Substitutions in a helical minibinder against a Corynebacterium DUF2267 protein

The target, a DUF2267 domain-containing protein: MGQFVDSLTGAHRQAAADDLAAFVEVTVEGQSGLSGKLVKGAYAAAKKVDSSITSKAADRLLPDIAQELEPYWEQYQGSGEGSFGDFLGQHRQEVAEKVLATADKKAESVNNQALQKVYKPVRGKVASIVEDNVGGLGDVLEKHV

The starting binder, 73 residues long: DDDEELEEVFDELKPELRELLREQRKRLREKYKDDEEAQEEIDEVFDFFEDRLDDIEGFWSAALFLLLLHFFQ

Modelled complex:
């Protein structure tokens, strides 16, 4: 594995996961409009029933995100771009798909048919948020590499 | 486009999401059966979503909430 994955899943994992959890919170709190109310309401409720849910999510997703984004890190190193966030910003839609790849796998194995059917439209709203925030995501990750 | 997809599943799946909310409330109340404050917060959260399931915005917020619990709890 390259230096990007090794740093994010090894010595710097906890600090990176903490920053990712904080980034998620800031990103959710910054959402506006109708889609923002939906996401904020669900997020606040999830934290009330499990105060560690954001930390759990960040810790569980970080290794997968690092693996999925490793090829982009390698391209970035040769690109002349000033930051990883700016580099990822040039590939927003593709990066959002990679970030959501693990959630897609979990959704396919869900034992509840109603949850399977609601996943696709919910995913669409989350993907739009990820696309808009890949720059911040890239900056958070680069900080720990 | 996302709003159109939400409306297509709304009428079909509302009864199923209501049942799932009731099932998850029961599970969480049992998990925290010795914690009176948690019992109150669980009831407040699930009352909030059940009261708003007839509204399309409330429906989709509940769907996201249930997905978060399923994936990360």
């Amino acid at each position: 594995m390259g230096q990007f994955v090794d740093s994010l899943t090894g010595a710097h994992r906890q600090a990176a996961a903490d920053d990712l959890a904080a980034f998620v919170e800031v990103t959710v709190e910054g959402q506006s409009g109708l889609s923002g109310k939906l996401v904020k309401g669900a997020y606040a409720a999830a934290k009330k029933v499990d105060s560690s849910i954001t930390s759990k999510a960040a810790d569980r997703l970080l290794p997968d995100i690092a693996q999925e984004l490793e090829p982009y890190w390698e391209q970035y190193q040769g690109s002349g771009e000033g930051s990883f966030g700016d580099f990822l910003g040039q590939h927003r839609q593709e990066v959002a798909e990679k970030v959501l790849a693990t959630a897609d796998k979990k959704a396919e194995s869900v034992n509840n048919q109603a949850l399977q059917k609601v996943y696709k439209p919910v995913r669409g709203k989350v993907a739009s948020i990820v696309e808009d925030n890949v720059g911040g995501l890239g900056d958070v990750l680069e900080k720990h590499v | 486009d996302d709003d159109e997809e939400l409306e297509e599943v709304f009428d079909e799946l509302k009864p199923e999401l209501r049942e799932l909310l009731r099932e998850q409330r029961k599970r969480l109340r049992e998990k925290y059966k010795d914690d009176e404050e948690a019992q109150e917060e669980i009831d407040e959260v699930f009352d909030f979503f059940e009261d708003r399931l007839d509204d399309i915005e409330g429906f989709w917020s509940a769907a996201l909430f249930l997905l978060l619990l399923h994936f990360f709890q």

The site is a largely hydrophobic, helical surface, with target Leu38, Ala42, Ala46 and Val49 along one side and Leu115, Val118, Tyr119 and Val122 along the other. The binder lays its third helix against it, flanked by the first two. All structures and outcomes here are computed, and none has been measured. Each mutant is compared with the reference, the best design so far, which is initially the starting binder.

1. Phe46Ile + Leu67Tyr ranks worse. Binder Leu67 packs against target Leu115, Tyr119 and Val122; tyrosine gains a hydrogen bond to the Leu115 backbone but loses Val122. Binder position 46 hardly meets the target either way. A poor fit at 67 is plausible, though the pair does not isolate it.

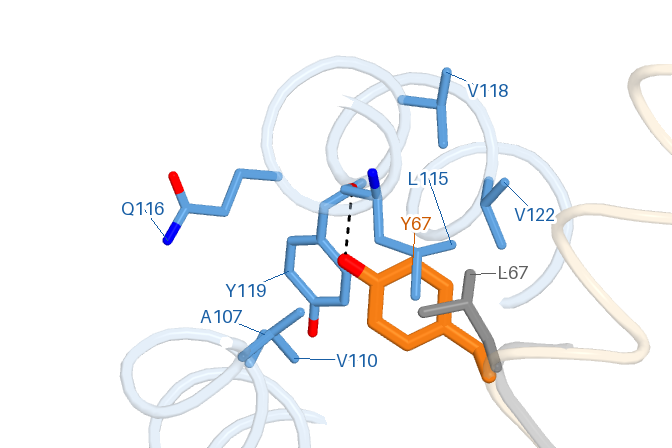
Leu67Tyr near target Leu115, Tyr119 and Val122, with the old side chain gray, the new one orange and target residues blue. Each close-up shows one of several predicted models, with close polar atoms joined by dashes; the discussion ignores those that don't recur across predictions.

2. Leu67Phe + Phe71Tyr ranks far worse. Binder residue 67 again loses target Val122, while residue 71 gives up target Ala107, Val110 and Tyr119 and gains a backbone hydrogen bond to Lys106. Binder Trp60 also slips off target Val118, Pro121 and Val122, suggesting that the bulkier pair unseats the helix.

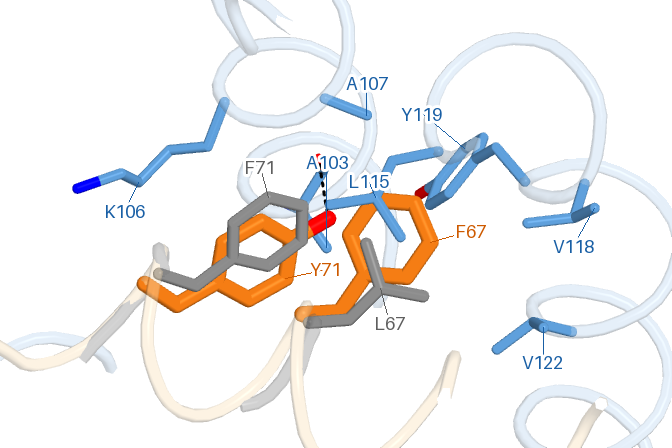
Leu67Phe + Phe71Tyr with target Ala103, Lys106, Leu115 and Tyr119.

3. Leu67Phe alone is predicted to be severely damaging. The ring keeps leucine's partners and adds target Val118, but binder Ala63 loses Val118 and binder Phe71 loses target Tyr119. An aromatic ring here probably crowds its neighbours, which would also fit both earlier mutants.

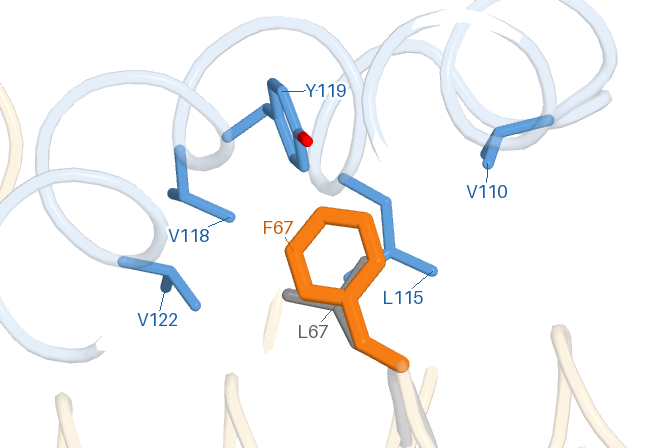
Leu67Phe among target Leu115, Val118, Tyr119 and Val122.

4. Leu17Ile + Leu20Ala ranks worse. In the binder's first helix, Leu20 rests on target Asn112 and Leu115, whereas alanine only grazes Asn112. Binder residue 17 stays marginal to the interface. Lost cover over Leu115 is a likely cost, though isoleucine may contribute.

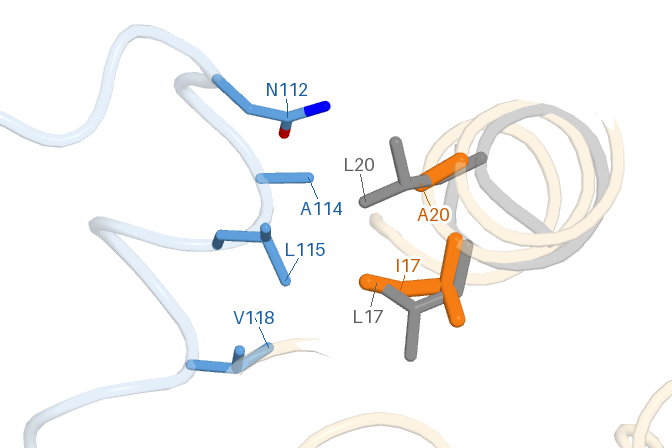
Leu17Ile + Leu20Ala beside target Asn112, Ala114, Leu115 and Val118.

5. Gln73Asn ranks better and becomes the reference. The binder's terminal glutamine simply lies against target Asp50; asparagine, one methylene shorter, hydrogen-bonds to it. Better placement of the amide presumably outweighs the loss of binder Glu16's contact with target Ala114.

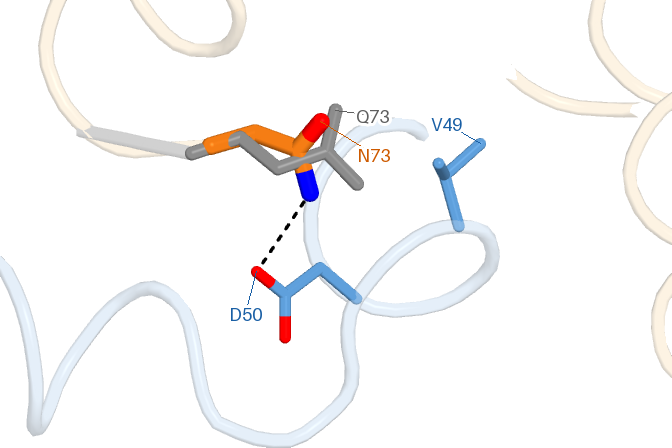
Gln73Asn next to target Val49 and Asp50.

6. His70Trp is predicted to be tolerated, with no clear gain, so histidine stays. Both rings sit on target Val110 and Leu115, and the indole also reaches target Lys106. There seems to be spare room here, but little reward for filling it.

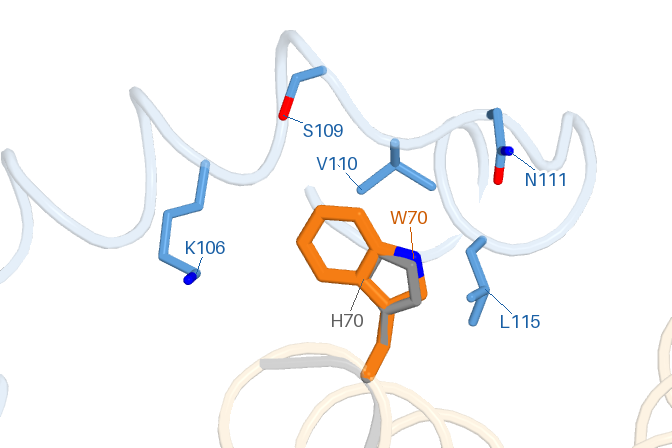
His70Trp with target Lys106, Val110 and Leu115.

7. Phe72Thr is predicted to be damaging. Near the end of the binder's third helix, Phe72 spans target Ile53, Ala57 and Leu61. Threonine keeps the backbone hydrogen bond to target Arg60 but packs only on Ile53, apparently too small for this patch. Binder Asn73 also loses its bond to target Asp50.

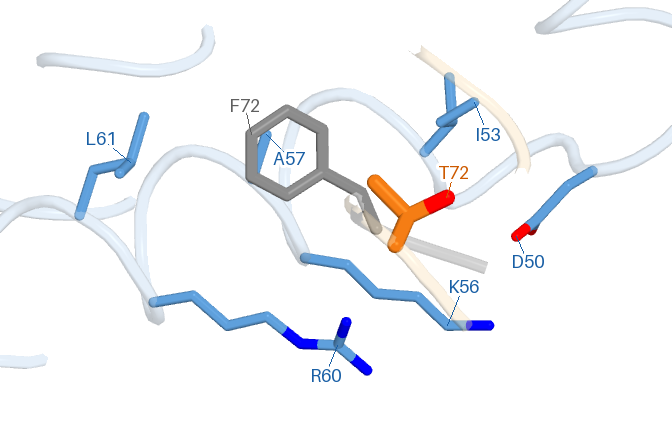
Phe72Thr facing target Ile53, Ala57, Arg60 and Leu61.

8. Phe71Tyr + Phe72Tyr ranks worse. Binder Tyr71 hydrogen-bonds to the backbone of target Ala107 but loses packing on Ala107 and Tyr119, while binder Tyr72 trades target Leu61 for Arg60. Hydroxyls may be awkward in these nonpolar recesses, though neither substitution can be blamed alone.

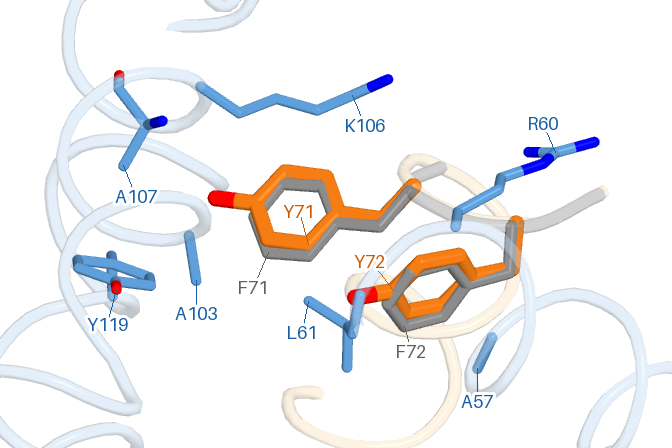
Phe71Tyr + Phe72Tyr with target Arg60, Leu61, Ala107 and Tyr119.

9. Phe49Tyr leaves the ranking about level and is not kept. On the binder's second helix, the ring still covers target Ala45, and the hydroxyl reaches the backbone of target Gly41. The new bond may merely repay the cost of taking that hydroxyl out of water.

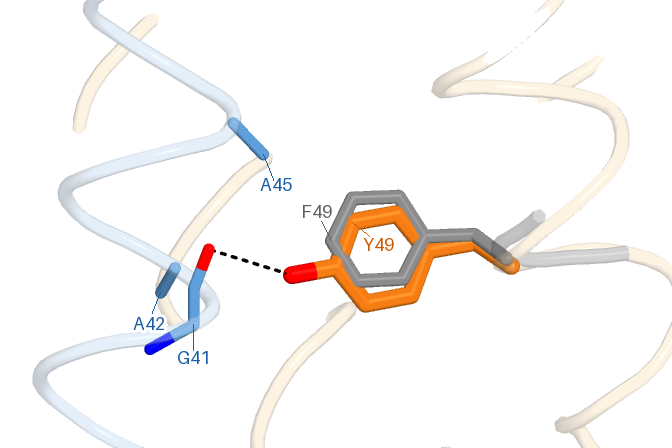
Phe49Tyr near target Gly41 and Ala45.

10. Phe65Val ranks far worse. Binder Phe65 lies across target Ala42, Ala45, Ala46 and Val49, of which valine retains only Ala46. Binder Leu28 and Val45 also lose contacts with this stretch. Alanines leave a shallow hollow on a helix, and a broad side chain seems needed to fill it.

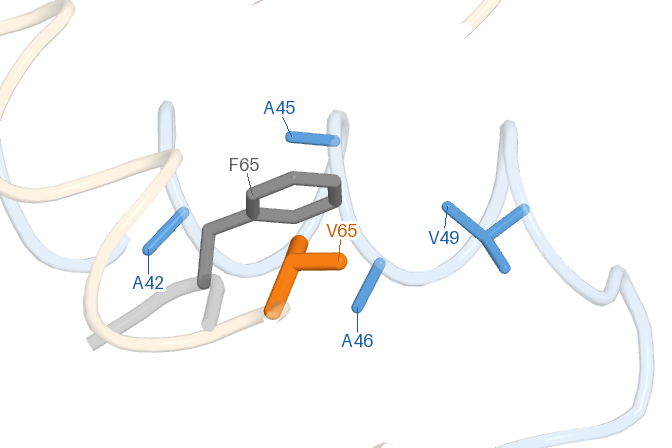
Phe65Val over target Ala42, Ala45, Ala46 and Val49.

11. Leu20Val + Ala63Val is predicted to be neutral, and the reference stands. Binder Val20 lets go of target Asn112 but, unlike alanine, holds Leu115. Binder Val63 keeps target Val118, although binder Phe59 loses it. Both sites appear to accept valine, unless opposing effects cancel.

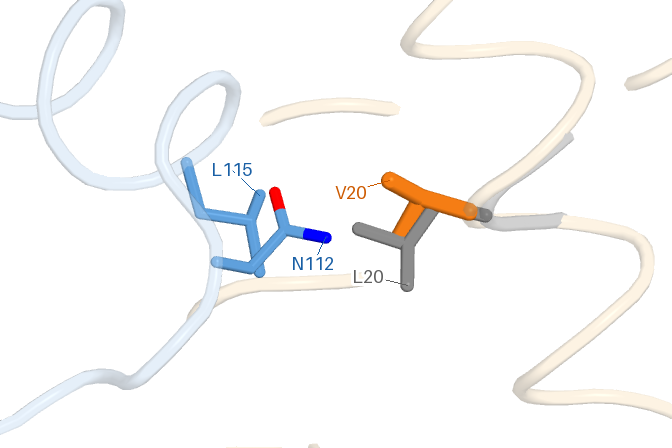
Leu20Val beside target Asn112 and Leu115.

12. Leu68Asp is predicted to be highly damaging. Binder Leu68, in the third helix, packs on target Ala46; aspartate finds no lasting partner, and binder Leu28, Val45 and Glu57 lose contacts too. Burying an unpaired carboxylate is costly, which probably explains so large an effect from a modest contact.

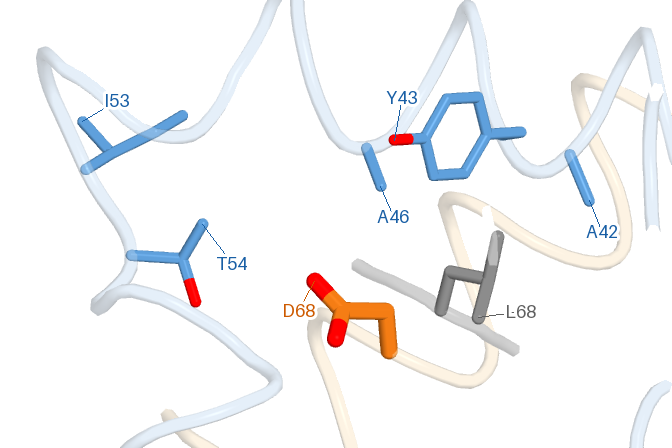
Leu68Asp near target Ala42, Tyr43, Ala46 and Ile53.

13. Asp2Phe + Leu69Ile is predicted to be advantageous and becomes the reference, retaining Asn73. At the binder's N-terminus, phenylalanine reaches target Leu34, where aspartate had no stable contact. Binder Ile69 keeps target Val49 and adds Ala46, and binder Ile42 now meets Val49. Either substitution could supply the gain, which comes despite binder Lys31 approaching the like-charged target Lys56.

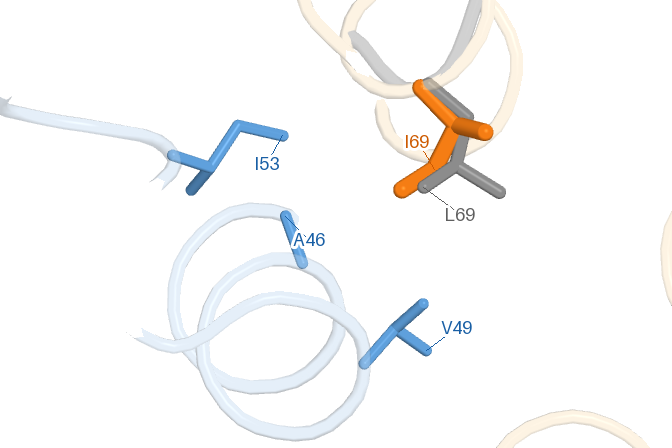
Leu69Ile against target Ala46 and Val49.

14. Leu66Phe ranks far worse. Binder Leu66 only brushes target Leu115, and phenylalanine packs against it properly. However, binder Leu20 loses both Leu115 and target Asn112, and binder Ile42 leaves target Val49. The ring seems to win its contact by displacing the binder's own first helix.

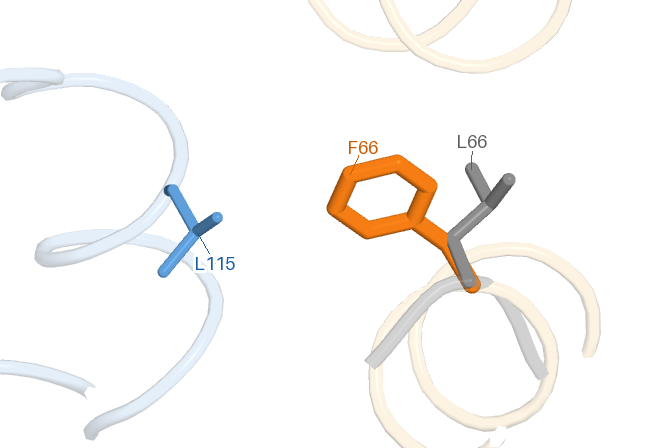
Leu66Phe next to target Leu115.

15. Trp60Ser + Leu64Gly is predicted to be very damaging. Binder Trp60 bridges target Leu38, Val118, Pro121 and Val122, while binder Leu64 lies on target Val39, Ala42 and Val122. Their replacements scarcely reach the surface. The pair presumably leaves a cavity between the two sides of the site, and glycine may also weaken the helix.

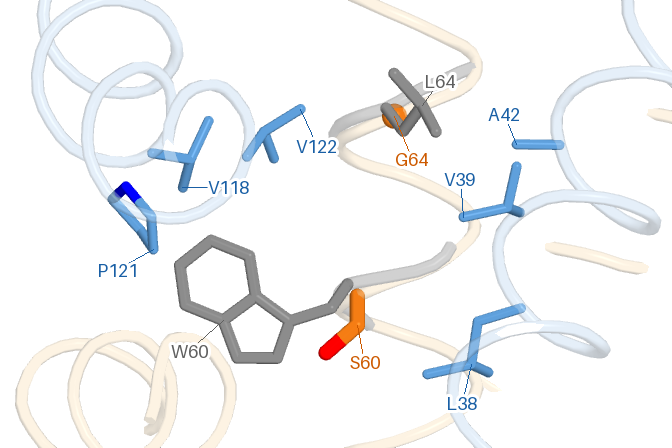
Trp60Ser + Leu64Gly between target Leu38, Val39, Ala42, Val118, Pro121 and Val122.

16. Leu13Phe + Phe72Leu ranks worse. Binder Phe13 extends from target Lys117 onto Gln113 and Ala114, but binder Glu12 loses its salt bridge to Lys117. Binder Leu72 misses target Leu61, as threonine and tyrosine did. That recurring loss is suggestive, although either substitution could be responsible.

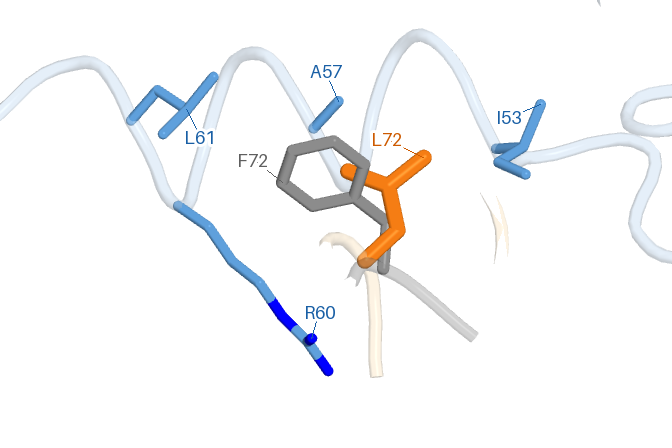
Phe72Leu with target Ile53, Ala57 and Leu61.

17. Ser61Ala ranks about the same and is not carried forward. Binder Ser61 hydrogen-bonds to the backbone of target Leu38 and Ala42; alanine keeps only the packing on Leu38, and binder Trp60 shifts its contacts. Those bonds seem to add little overall, perhaps offset by alanine's greater preference for helices.

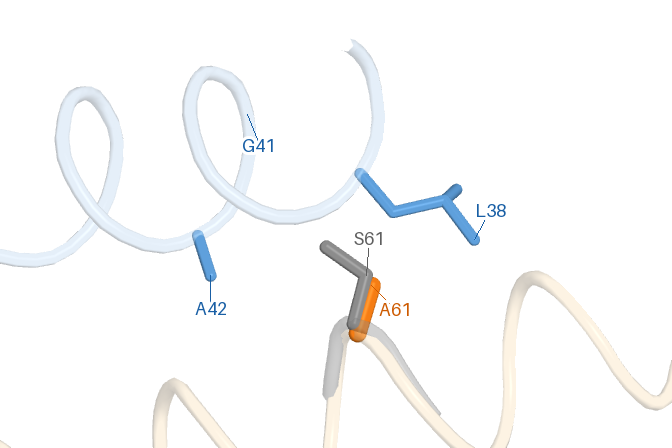
Ser61Ala against target Leu38, Gly41 and Ala42.

The best design carries Asp2Phe + Leu69Ile + Gln73Asn. It ranks far better than the start, and its interface is predicted with confidence.

Its sequence: DFDEELEEVFDELKPELRELLREQRKRLREKYKDDEEAQEEIDEVFDFFEDRLDDIEGFWSAALFLLLIHFFN

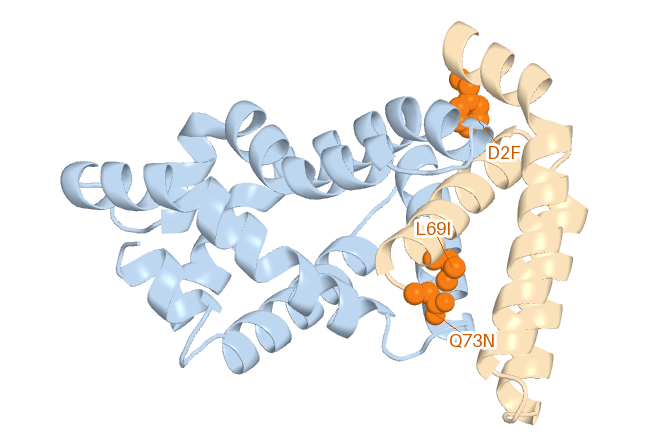
The final complex, with the target pale blue, the binder pale orange and side chains that differ from the start as orange spheres.

For this target, the predictions favor a closely fitted hydrophobic face on the binder's third helix. Binder Phe65 covers the target's alanine-rich stretch, Leu68 supplies a nonpolar side chain over target Ala46, and Leu67 fits against target Leu115, Tyr119 and Val122. Binder Phe72 reaches target Leu61, with Phe71 beside it on target Tyr119. Binder Trp60 and Leu64, tested only together, span the site with large nonpolar side chains.

At the margins, the predictions favor a short amide at binder position 73 for target Asp50, and the combination of binder Phe2 and Ile69. Binder position 20 seems to need enough aliphatic bulk to reach target Leu115, while positions 49, 61 and 70 allow the alternatives tried.

The models argue against aromatic rings at binder positions 66 and 67, a negative charge at 68, and smaller side chains at 65, 72 or the 60 and 64 pair. Tyrosine at 71 appears only in mutants that rank worse. An added contact or hydrogen bond is not in itself a predicted gain, especially when it costs the packing around it.